Mutating a minibinder against a tail fiber assembly protein

The surface covered by the binder combined one face of a helix, rich in alanine and other small residues, with neighbouring strands and loops that carried a proline, a tyrosine and several acidic side chains. It belonged to a tail fiber assembly protein from Enterobacteriaceae, and the 71-residue minibinder met it with two helices. Binding was never measured; every structure and outcome here was computed.

Target sequence: MLQAPTKLVMQSAALADFNSWEYVPDHRGEIVYNTETGESKEITAPGDYPENTTTIAPLTPYDEWDGEKWVTDTEAQHSAAVGAAEAQRQSLIDTAMASISLIQLKLQAGRNLTQAETARLNAALDYIDAVTATDTSTAPDVIWPELPEA

Starting binder sequence: SEELSEEERERAQAAALRKFKRFAFAARNDPEEFAGVVESYRKKAEAWGNYELLEEFEEFAARLEEERERQ

Structure prediction before any mutation:
Amino acid sequence: MLQAPTKLVMQSAALADFNSWEYVPDHRGEIVYNTETGESKEITAPGDYPENTTTIAPLTPYDEWDGEKWVTDTEAQHSAAVGAAEAQRQSLIDTAMASISLIQLKLQAGRNLTQAETARLNAALDYIDAVTATDTSTAPDVIWPELPEA
Amino acid sequence: SEELSEEERERAQAAALRKFKRFAFAARNDPEEFAGVVESYRKKAEAWGNYELLEEFEEFAARLEEERERQ
């Protein structure tokens, strides 16, 4: 069973007694990760791995390289989860407001609402109150109120 | 002292910008995690009252969103 040969690259180097060739690693096609930014790139040239890179992928967006491994910044991870929950809370509120936009227009035009429309308005307002009061400190394990049915 | 607090604050803000760029870049293809990173750092800039930093966060986030949408 034959393995693919290591690619050979002639390099300009201090010469010995004859034509000087040296074997260098061929990592082309491999993905490496910048230890300062986490950014990946594919290696396109023969030679040693670039400085400040690792072949070990970060596990989460919140990983920081400590010189040997990726370590998750758990406080940043939790803060980001809370931020995502707060963004979701606002999105739910905006959606609920949009769902009663025709009712708002009717009120602005001075029209009376039907009993069904009044019930729907109050249900949406109760929902918005419940969403607003939802505790996001338990992110990502937040349980959102369900949107009321008509 | 007031000078030490200001220098420490400036270092913390510079570190936050570096971390933000890195964490936002890492999360750029996951809209929910990306939004979380952006919101958590928005809160930090607002707590510091540093609206120039907030603008830098938002500009960088916008560039990442534009790049993602082109793909």

Each variant carried one binder mutation and was compared with the working design, the best found up to that point, which at first was the starting sequence.

Variant 1. From what the model said, G36W likely weakened binding greatly. G36, in the binder's second helix, had grazed S79, A80, G83 and A84 of the target helix. With tryptophan there, the complex could not be modelled reliably. Glycine lets two helices approach closely, and there was probably no room for a large ring. G36 stayed.

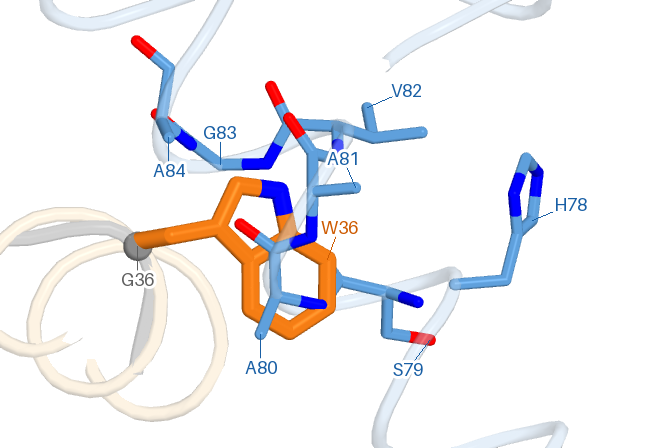
G36W laid onto the earlier design's pose beside target S79, A80, G83 and A84, with the old side chain gray, the new one orange and target residues blue. Here and below, any dashes link polar atoms that lie close in one sampled model; only those that persist from model to model count as bonds in the text.

Variant 2. Scored A26V. Verdict: a predicted loss. A26, in the first helix, had rested against target P61, and the valine variant had no dependable placement on the target. Two extra methyl groups may have crowded the proline, and valine also suits a helix less well. Alanine was retained.

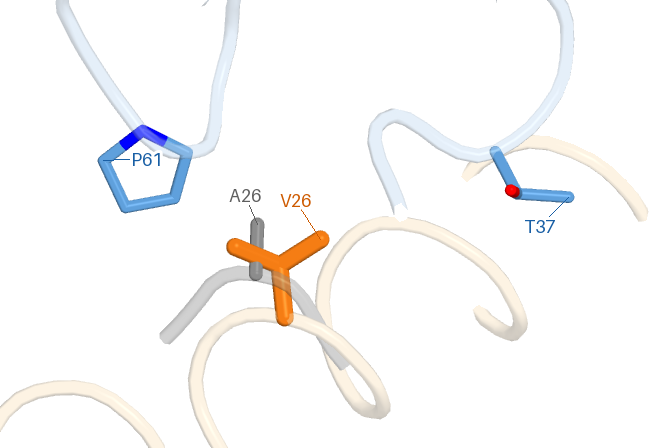
A26V with target T37 and P61.

Variant 3. After F25V, the binder was predicted to bind about as before. Phenylalanine and valine, at this first-helix position, both lay against target E39, so the contact apparently did not need an aromatic ring. The working design kept F25.

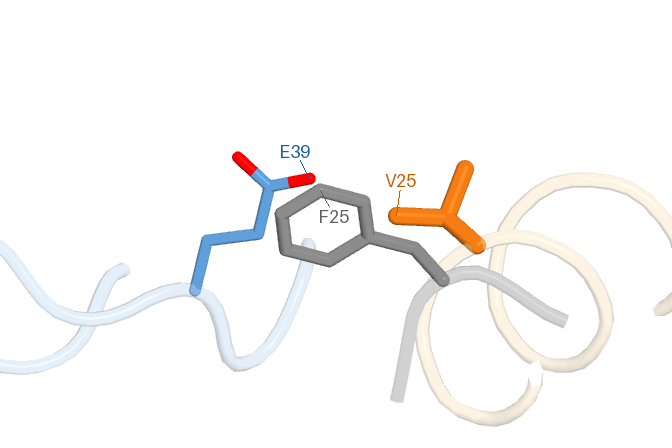
F25V with target E39.

Variant 4. According to the model, S40A likely had little effect on binding. Alanine sat against target S79 from the second helix, just as serine had, suggesting that the hydroxyl was dispensable. Elsewhere, binder R18 gained a salt bridge with target E64, and binder R22 a hydrogen bond to the backbone of target T37, without net benefit. The mutation was not adopted.

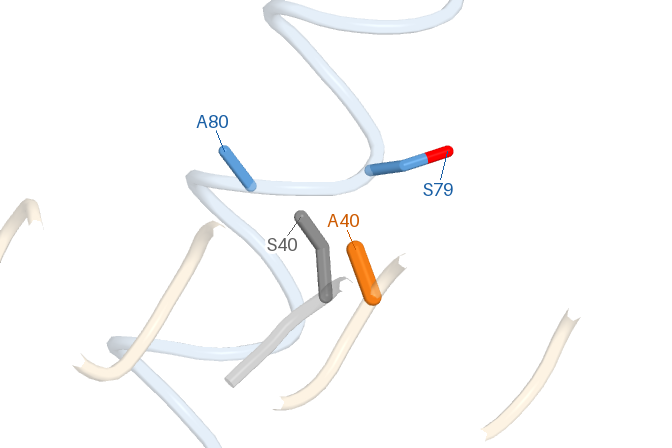
S40A with target S79 and A80.

Variant 5. Scored F23H. Verdict: a large predicted loss. From the first helix, F23 had nestled among target Y62, E64 and A76. With histidine, the model could not place the binder with confidence. The smaller, more polar ring probably filled this site poorly. F23 remained.

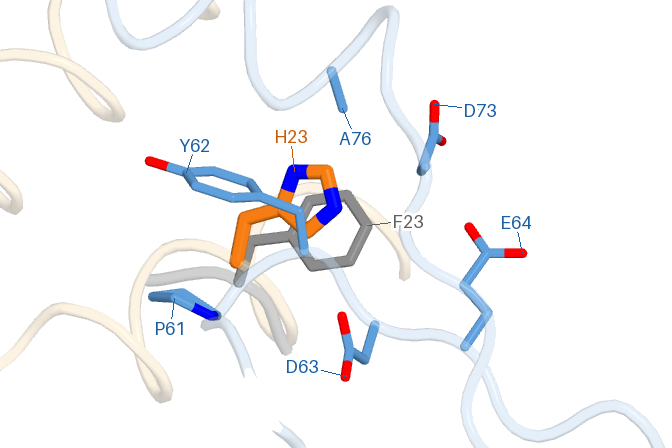
F23H laid onto the earlier design's pose among target Y62, E64, D73 and A76.

Variant 6. After K43E, predicted binding was essentially unchanged. K43, in the second helix, had formed a salt bridge with target E86, whereas glutamate put a like charge beside it. Binder K19 also lost its bridge to target E64, while binder F25 gained contact with target T37. The tolerated charge reversal suggested that the E86 pairing contributed little, as is common for exposed salt bridges. K43 stayed.

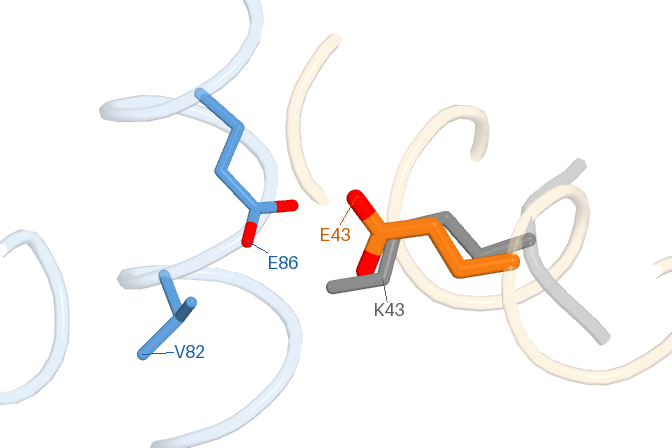
K43E with target V82 and E86.

Variant 7. By the model's account, V37I likely enhanced binding. Both side chains leaned on target Y62 from the second helix. Isoleucine keeps valine's branch near the backbone and adds one carbon, which may have given a snugger fit against the ring. Binder R22 also gained a hydrogen bond to the backbone of target E36. V37I entered the working design.

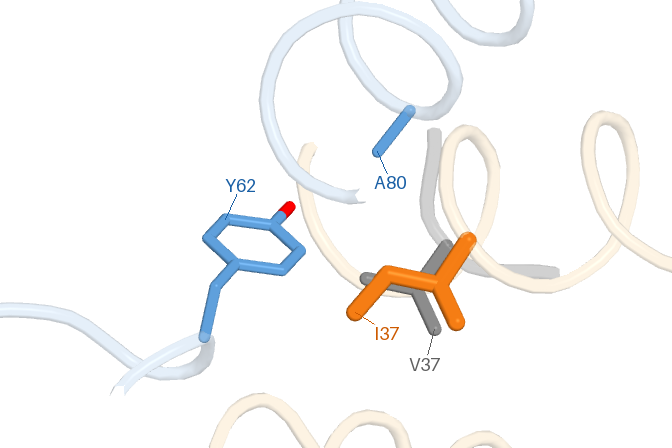
V37I with target Y62 and A80.

Variant 8. Scored Y41F. Verdict: a predicted loss. Y41, in the second helix, had only brushed target A76, and phenylalanine kept no consistent contact with the target. The hydrogen bond from binder R22 to the target E36 backbone also disappeared. The hydroxyl may have helped indirectly, but such a faint contact did not explain the result. Y41 was retained.

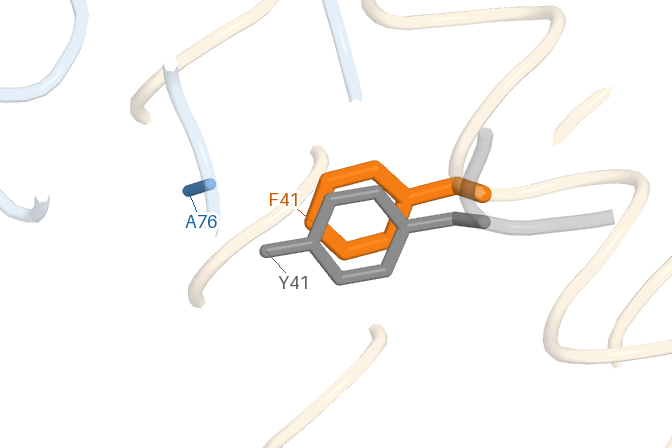
Y41F with target A76.

Variant 9. After F23L, the binder was predicted to bind far more loosely. In the working design, F23 touched target Y62, E64, D73 and A76; leucine left the binding arrangement uncertain. Together with the histidine result, this suggested that the site needed a large, flat ring, and that hydrophobicity alone was not enough. The mutation was discarded.

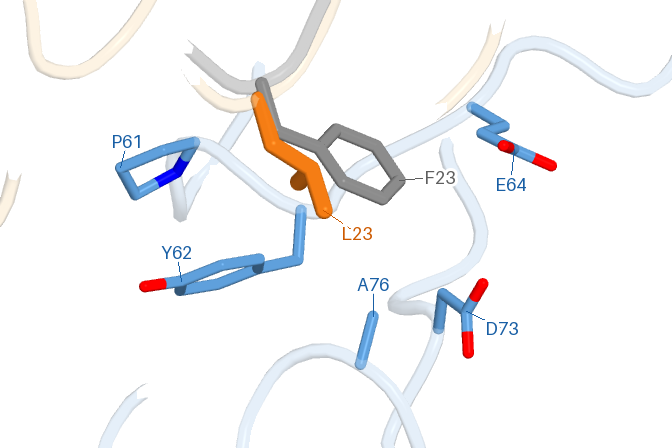
F23L laid onto the earlier design's pose among target Y62, E64, D73 and A76.

Variant 10. The model indicated that I37Y likely diminished binding sharply. Isoleucine had fitted against target Y62, but tyrosine gave no trustworthy complex. A space that accepted valine and isoleucine was probably too tight for a rigid aromatic side chain. I37 stayed.

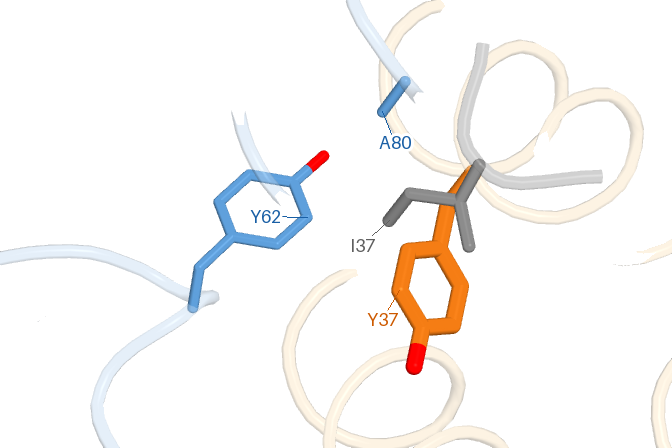
I37Y with target Y62 and A80.

Variant 11. Scored F23Y. Verdict: a predicted gain. Tyrosine preserved the ring's contacts with target Y62, E64, D73 and A76 and added hydrogen bonds to E64 and D73. Binder R22 also gained a hydrogen bond to the target T37 backbone. Unlike histidine or leucine, tyrosine retained the whole six-membered ring, and its hydroxyl apparently suited the acidic residues around it. F23Y joined V37I in the working design.

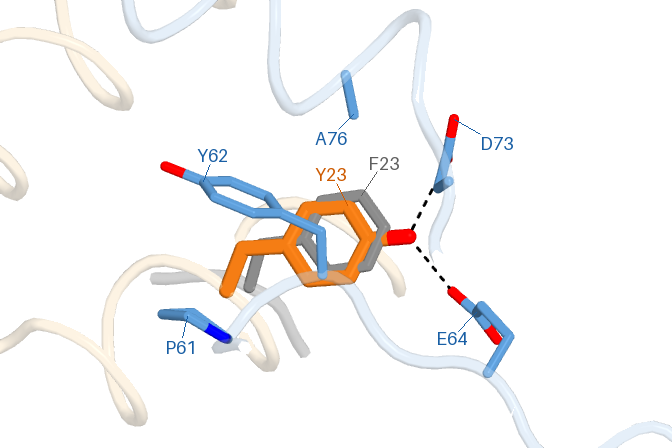
F23Y with target P61, Y62, E64, D73 and A76.

Variant 12. After I37M, the binder was expected to hold much more weakly. Methionine kept isoleucine's contact with target Y62 and also reached target A80, while binder R22 lost its hydrogen bond to the target T37 backbone. Touching more of the target did not help. Across the residues tried here, a compact, branched shape seemed to fit better than a longer one. I37 was kept.

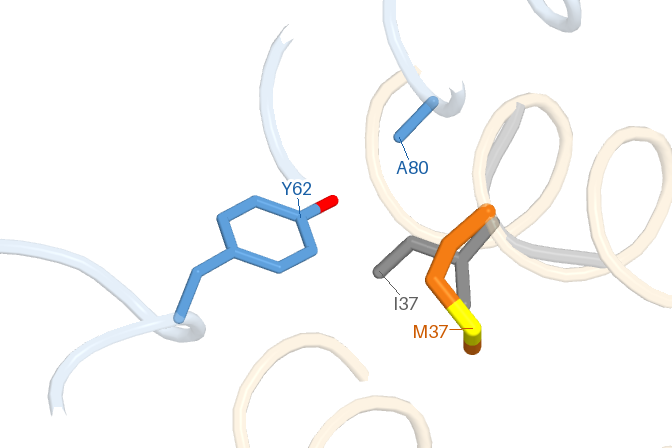
I37M with target Y62 and A80.

Variant 13. From what the model said, A35V likely strengthened binding. A35, in the second helix, had made no lasting contact with the target, and valine just reached target A87. A little extra nonpolar surface at the edge may have helped, though so light a touch did not fully account for the gain. A35V was carried forward with V37I and F23Y.

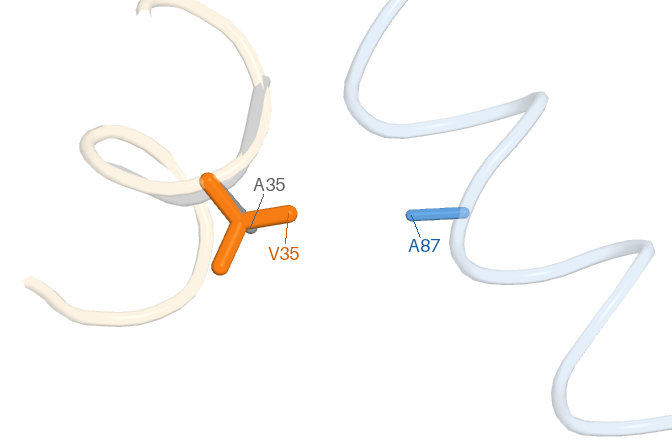
A35V with target A87.

Variant 14. Scored K19Y. Verdict: a large predicted loss. K19, in the first helix, had formed a salt bridge with target D73, and the tyrosine variant could not be positioned reliably. Losing a positive charge beside this acidic patch, adding a bulky ring, or both could have been responsible. K19 remained.

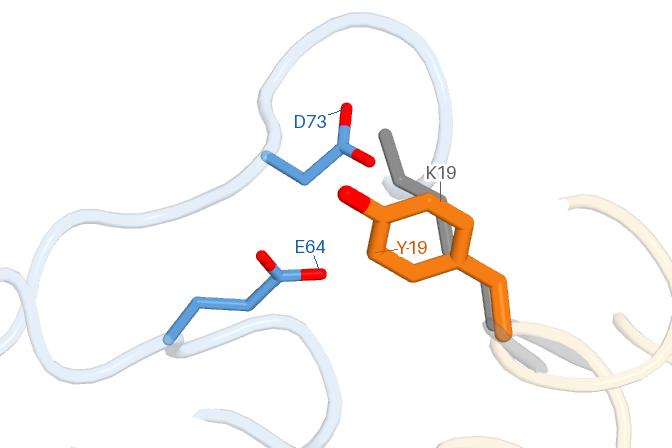
K19Y laid onto the earlier design's pose near target E64 and D73.

Variant 15. After S40L, predicted binding was far weaker. Serine had rested on target S79, whereas leucine spread across A76, S79 and A80. Meanwhile, binder E33 lost its packing against target P61 and Y62. Since alanine had been tolerated, size was the probable cause, with leucine perhaps wedging the second helix out of position. S40 stayed.

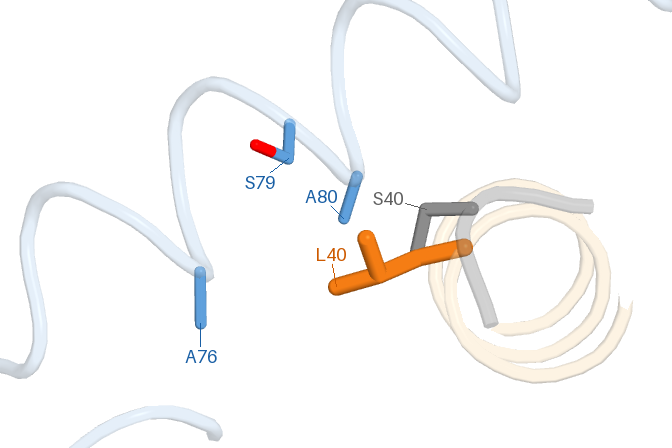
S40L with target A76, S79 and A80.

Variant 16. According to the model, F25Q likely left binding much as it was. Phenylalanine had lain against target E39, which glutamine only skimmed. With valine also tolerated, this position appeared to contribute little. The working design kept F25.

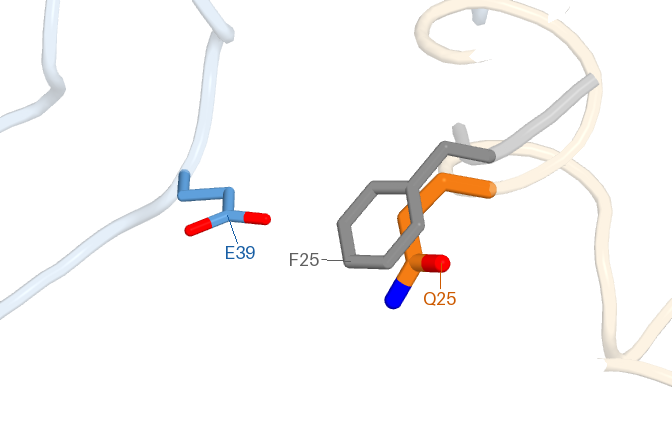
F25Q with target E39.

Variant 17. Scored E33H. Verdict: predicted neutral. Histidine reproduced the contacts that glutamate had made from the second helix, sitting against target P61 and Y62 and hydrogen bonding to Y62. Those contacts apparently did not require a negative charge. E33 was retained.

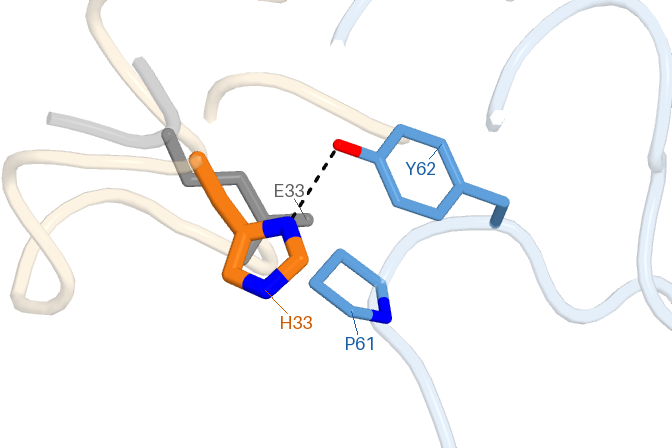
E33H with target P61 and Y62.

The best design overall was the starting binder with F23Y+A35V+V37I. It was predicted to bind far better than the start, and its interface was modelled with confidence.

Final binder sequence: SEELSEEERERAQAAALRKFKRYAFAARNDPEEFVGIVESYRKKAEAWGNYELLEEFEEFAARLEEERERQ

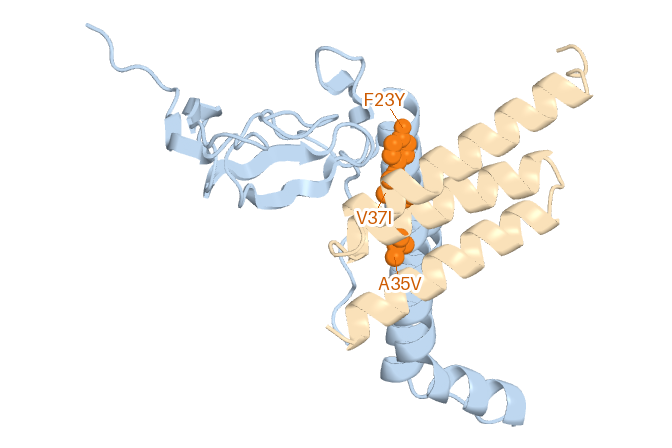
The whole final complex, with the target pale blue, the binder pale orange and the side chains that differ from the start as orange spheres.

Against this target, the predictions favored a closely fitted core around target P61 and Y62. Binder position 23 did best with tyrosine, whose ring lay against target Y62 and A76 and which hydrogen bonded to target E64 and D73. Position 37 preferred a compact, branched hydrophobe, especially isoleucine, against target Y62. Small residues suited the close approaches: alanine at 26 against target P61, and glycine at 36 and serine or alanine at 40 against the target helix.

Around that core, the predictions favored lysine at binder position 19 beside target D73, valine at 35 and tyrosine at 41, the last two for less clear reasons. Binder R22 hydrogen bonded to the target backbone but was never mutated, so its importance remained untested. Positions 25, 33 and 43 tolerated the substitutions tried. The changes to avoid were added bulk at 26, 36 or 40, a long or aromatic side chain at 37, a smaller one at 23, and tyrosine in place of K19.